Q: The target is a Tox-REase-7 domain-containing protein from Skermanella stibiiresistens.

Target sequence: MTVSLNKRFGDAFEAAALSAIRSVVKKTRSYSHALRRITYPDARTDTFLAEVKSGAEVTLTPQIAAQLSIAKEEGLLYYLVVNMQTQVAPEVLARISSHAPSGAEGVAKGMVVRFETSSGKFFRY

Starting minibinder: MSEAEARERLEDRFRRDFRRAIEDARGGRGREGLRAARFIFVLFFFRFAGDDEVDYNLDSDDVSEESLDRLVRRFERVFERARRR

All structures and effects of edits here are computed predictions, not measurements.

Would F39Y/I40R strengthen how the binder grips the target?

A: No, the predicted grip is far weaker. In the starting design, binder Phe39 rests against target Ile21, Phe48, Ala50 and Phe122, and binder Ile40 also meets Phe48. The edited binder cannot be placed reliably. A hydroxyl and a charge probably suit this oily patch poorly, though their effects can't be separated.

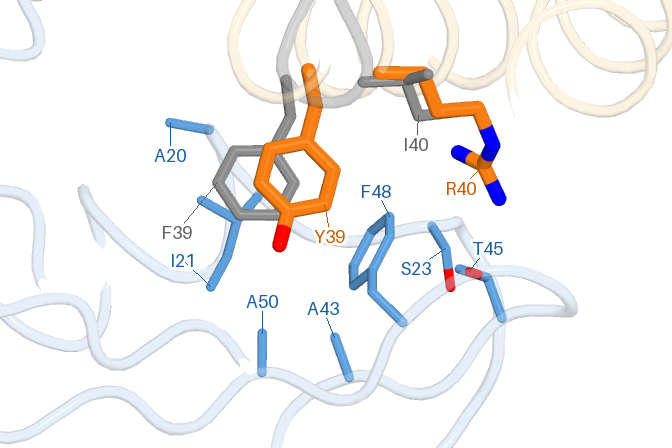
F39Y/I40R, with old side chains gray, new ones orange, and target residues including Ile21, Phe48 and Ala50 blue. Throughout, dashed lines are the polar contacts of just the one model drawn; the text follows the consensus of the predictions, so the two can differ.

Q: Is D55K bad news for binding?

A: No, the prediction is neutral, so the starting design remains the current lead. Binder Asp55, on the strand, lies against target Lys121, which the new lysine only grazes. That contact seems to matter little.

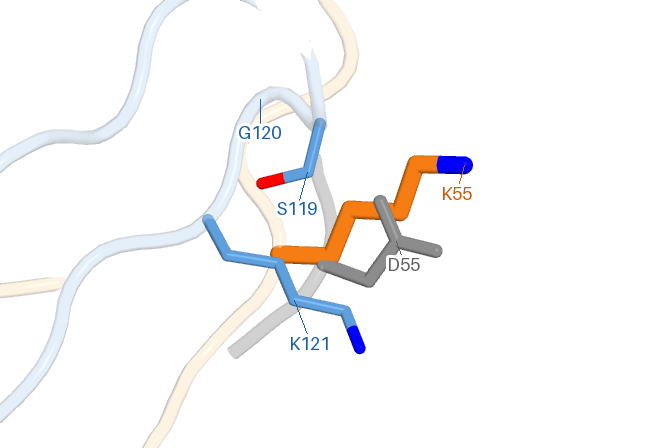
D55K beside target Ser119, Gly120 and Lys121.

Q: Does L58A make the binder–target association less stable?

A: No, modelled stability is about the same. The binder's loop residue Leu58 only brushes target Ala20, Gly120 and Phe122, and alanine makes no lasting contact. Nearby, binder Asp52 gains a salt bridge to target Arg124 and binder Tyr56 a backbone hydrogen bond to target Gly120, while binder Gly50 loses its bond to Arg124.

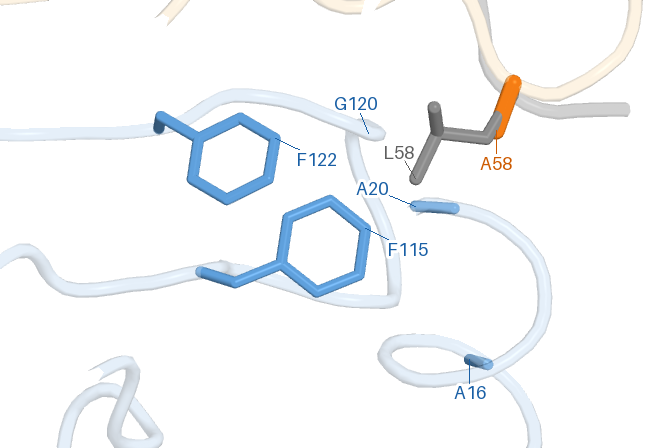
L58A near target Ala20, Gly120 and Phe122.

Q: After I40Q, does the binder bind more or less avidly?

A: Far less avidly, the prediction suggests. Binder Gln40, on the second helix, still touches target Phe48 as isoleucine does, but binder Phe14 loses its contact with that ring. A polar amide is probably a poor substitute for hydrocarbon here.

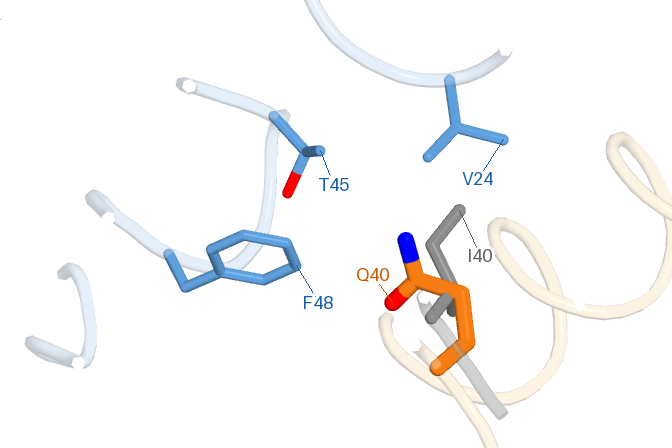
I40Q with target Val24, Thr45 and Phe48.

Q: Would L43F be considered an affinity-maturing change?

A: No, it sharply erodes predicted affinity. Binder Leu43 sits against target Phe48 and Tyr79. Phenylalanine keeps both and reaches target Val81, but binder Phe39 loses target Phe48 and Ala50. The larger ring may crowd its neighbor out of place.

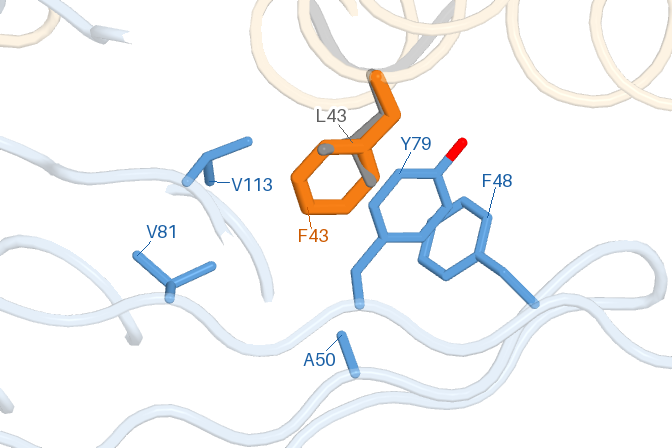
L43F among target Phe48, Tyr79 and Val81.

Q: Would D17K/R35S tighten the binder's grip?

A: No, it weakens the modelled grip. Binder Asp17, on the first helix, hydrogen-bonds to target Thr45 and Thr47. Lysine trades those bonds for a salt bridge to target Asp46, while binder Arg20 loses its own bridge there. Binder Ser35 also lacks arginine's hydrogen bond to target Ser19, so either edit could be responsible.

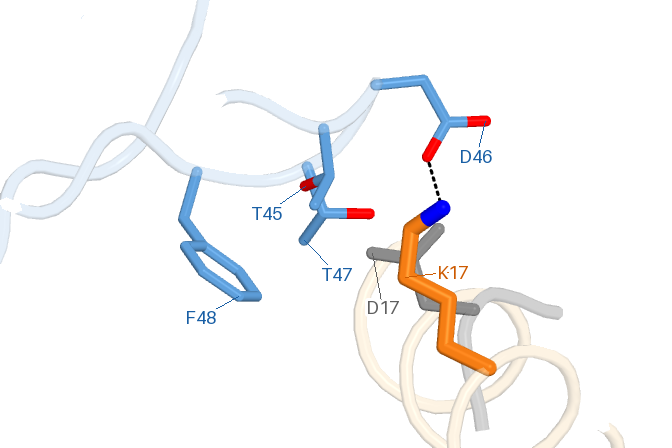
D17K facing target Thr45, Asp46 and Thr47.

Q: Real talk, is F45W bad news for binding?

A: No, it's neutral news in the prediction. Binder Phe45 only skims target Arg124, and tryptophan finds no steady partner, so the extra bulk seems to fall outside the interface.

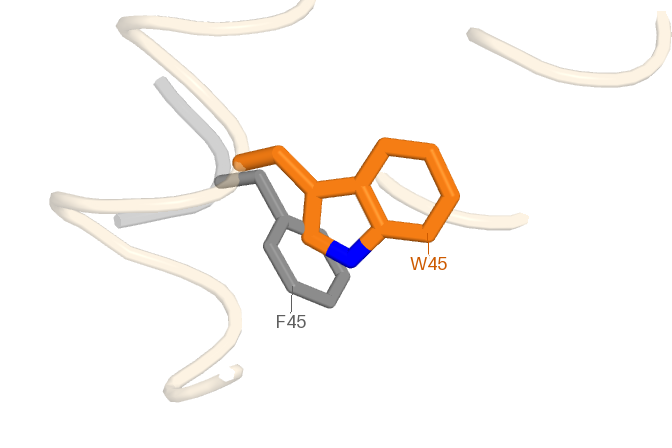
F45W, with no target residue close enough to draw.

Q: Does R13K destabilize the association?

A: No, computed stability hardly moves. Binder Arg13 hydrogen-bonds to the target backbone at Asp46 and Gly75. Lysine keeps only the packing against target Thr47, which suggests those bonds are dispensable.

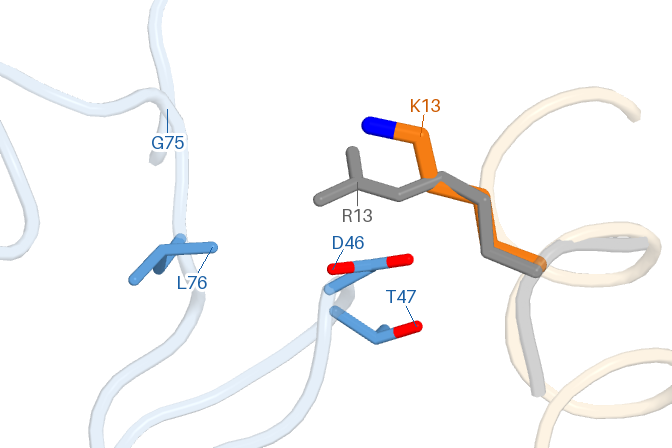
R13K near target Asp46, Thr47 and Gly75.

Q: With E32D/F39H, is binding more or less avid?

A: Much less avid, as modelled. Binder Asp32 loses glutamate's contact with target Ser23, and binder His39 keeps only target Ile21 from phenylalanine's pocket. The smaller, more polar ring is a plausible cause, but this design doesn't isolate it.

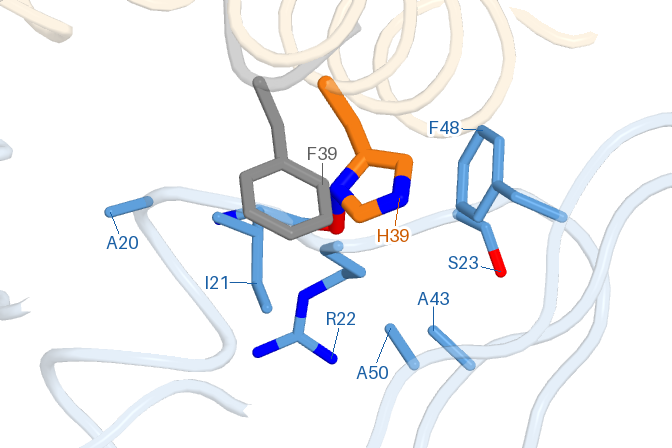
F39H with target Ile21, Phe48 and Ala50.

Q: Would F46E count as affinity maturation?

A: No, predicted affinity falls steeply. Binder Phe46 lies across target Met111, Val113, Phe122, Phe123 and Arg124. Glutamate forms a salt bridge with Arg124 but loses both phenylalanines. The charge pair apparently cannot repay the lost aromatic packing.

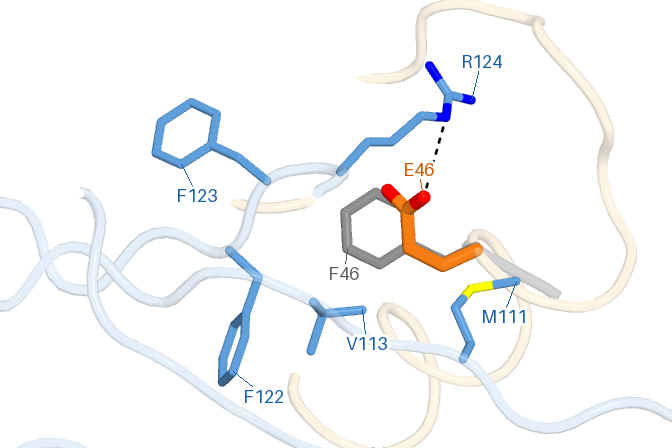
F46E among target Met111, Val113, Phe122, Phe123 and Arg124.

Q: Would F39K give the binder a firmer hold?

A: No, the expected hold is far weaker, and no reliable bound arrangement emerges. Binder Phe39 changes alone here, so its pocket around target Phe48 and Phe122 seems to need a nonpolar occupant.

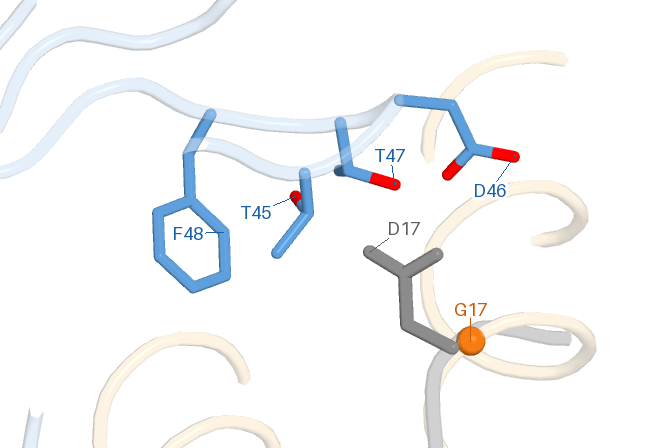
F39K with target Ile21, Phe48 and Phe122.

Q: Does F14V/A36W spell trouble for binding?

A: Yes, predicted binding suffers badly. Binder Phe14 covers target Thr47, Phe48, Leu77 and Tyr79, while binder Ala36 tucks against target Ser23 and Val24. Valine may leave a gap and tryptophan may not fit, but the new placement is too uncertain to tell.

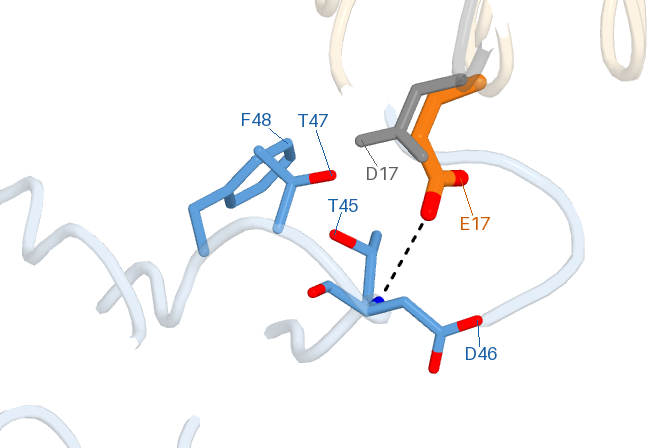
A36W near target Ser23, Val24 and Phe48.

Q: Does R7V/D17G make the complex less stable?

A: Yes, far less stable in the prediction. Binder Val7 keeps arginine's contact with target Val107, but binder Gly17 gives up the hydrogen bonds to target Thr45 and Thr47. Glycine can also loosen a helix, although neither edit appears alone.

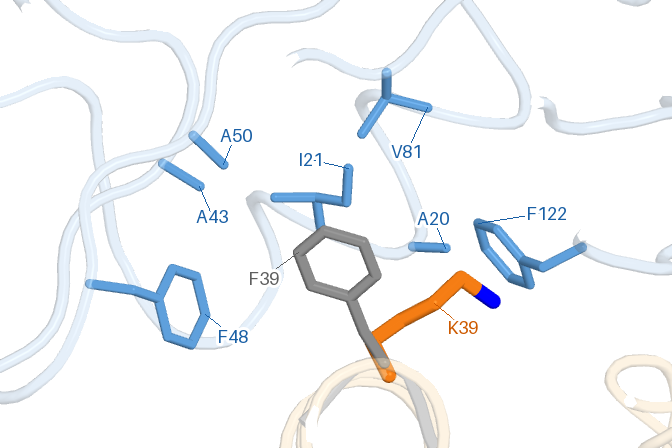
D17G opposite target Thr45, Asp46 and Thr47.

Q: After D17E/E53I, does the binder hold on more or less avidly?

A: Less avidly, by the prediction. Binder Glu17 bonds to the backbone of target Asp46 instead of the two threonines, and binder Arg20 loses its salt bridge. Binder Ile53 reaches target Phe123, where glutamate has no steady contact. Aspartate's shorter reach may suit position 17, but the paired edit leaves that uncertain.

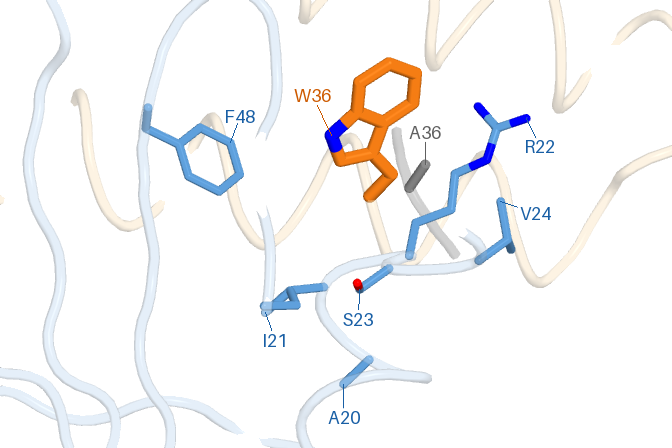
D17E beside target Thr45, Asp46 and Thr47.

Q: Is D51E/L58K an affinity-maturing change?

A: Yes, it matures predicted affinity, and this design becomes the current lead. Binder Asp51 hardly reaches target Arg124, whereas Glu51 bonds to it through its own backbone, replacing the bond from binder Gly50. Binder Lys58 drops leucine's faint contacts.

Meanwhile, binder Asp52 forms a salt bridge with Arg124, binder Glu53 meets target Lys121, and binder Tyr56 pairs backbones with target Gly120. The whole stretch seems to settle along the target's strand. L58A produces some of these contacts without benefit, though, so they are an incomplete explanation, and neither edit earns sole credit.

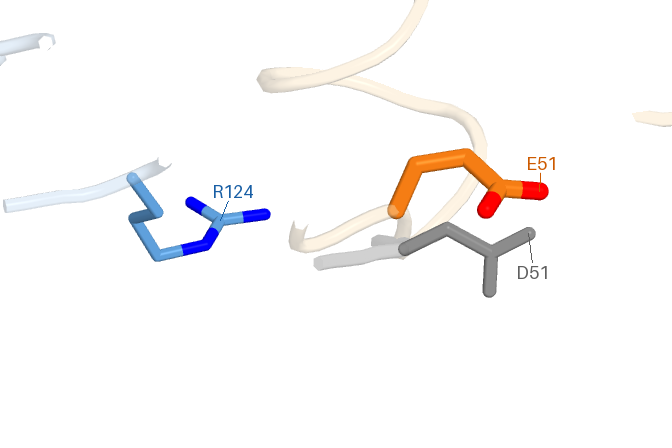
D51E next to target Arg124.

Q: Would adding R47Q strengthen the current lead's grip?

A: Yes, it strengthens predicted binding, and the current lead now carries D51E/L58K plus R47Q. Like arginine, binder Gln47 touches target Ala108 and bonds to the backbone of target Lys109, but it adds a hydrogen bond to target Tyr79. The shorter, neutral amide probably fits better between these partners.

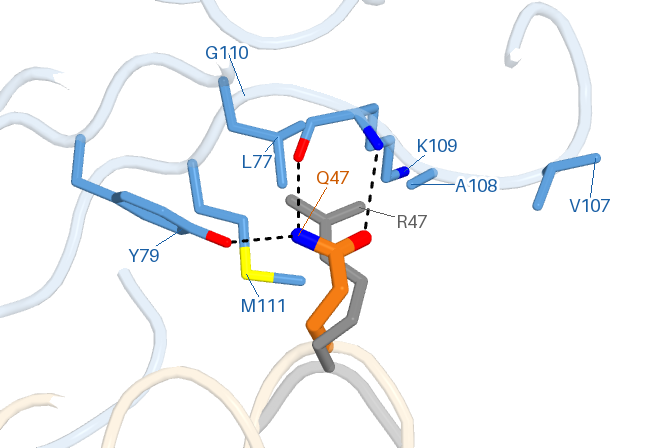
R47Q among target Tyr79, Ala108 and Lys109.

Q: Is V54S bad news for binding?

A: No, modelled binding is about level with the current lead, and the edit isn't kept. Binder Val54 pairs backbones with target Phe122. Serine loses that bond, and the binder's salt bridges to target Lys121 and Arg124 go too. New contacts, such as binder Asn57 against Lys121, may compensate, but they don't clearly explain the tie.

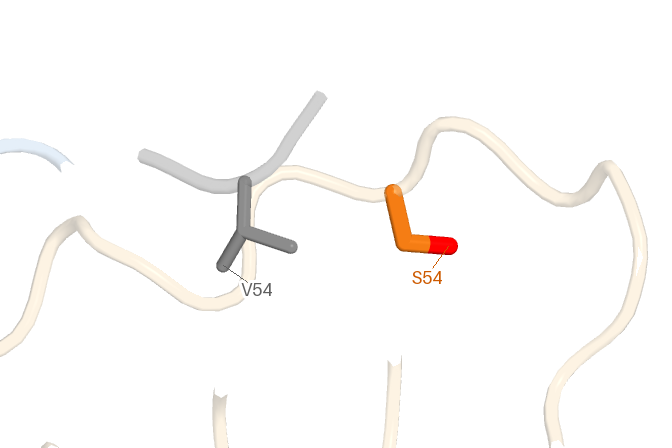
V54S, with the old binder laid onto the new pose and no target residue near enough to draw.

Q: Which design comes out best overall?

A: The one carrying R47Q/D51E/L58K. It is predicted to bind far better than the start, with a confidently modelled interface.

Its sequence: MSEAEARERLEDRFRRDFRRAIEDARGGRGREGLRAARFIFVLFFFQFAGEDEVDYNKDSDDVSEESLDRLVRRFERVFERARRR

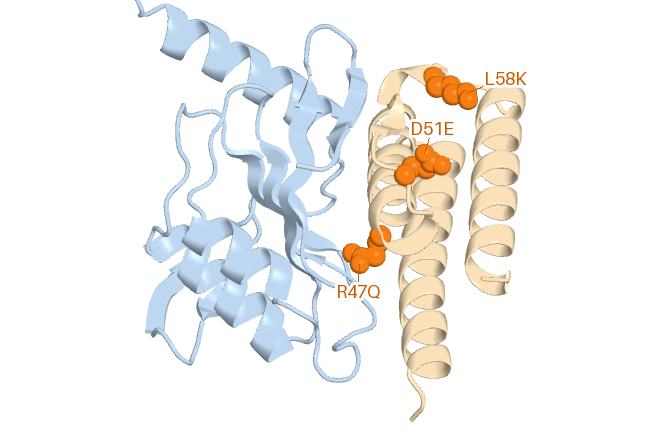
The whole final complex, with the target pale blue, the binder pale orange and side chains that differ from the start as orange spheres.

Q: So what does this target want from a binder?

A: The predictions favor a closely fitted nonpolar face on the binder's second helix: aromatic Phe39 and Phe46, with aliphatic Ile40 and Leu43, covering the target patch around Phe48, Tyr79 and Phe122. Binder Phe14, a small Ala36, and Asp17 bonding to target Thr45 and Thr47 also look worth keeping, though that evidence comes from paired edits.

Around this core, they favor a neutral amide at binder position 47 reaching target Tyr79, and Glu51 together with Lys58, with the intervening stretch lying along target Gly120 to Arg124. Binder positions 13, 45, 54 and 55 tolerate the substitutions tried. The predictions disfavor polar or charged side chains in the core and extra bulk at binder position 43, even when such edits bring a new salt bridge or an added contact.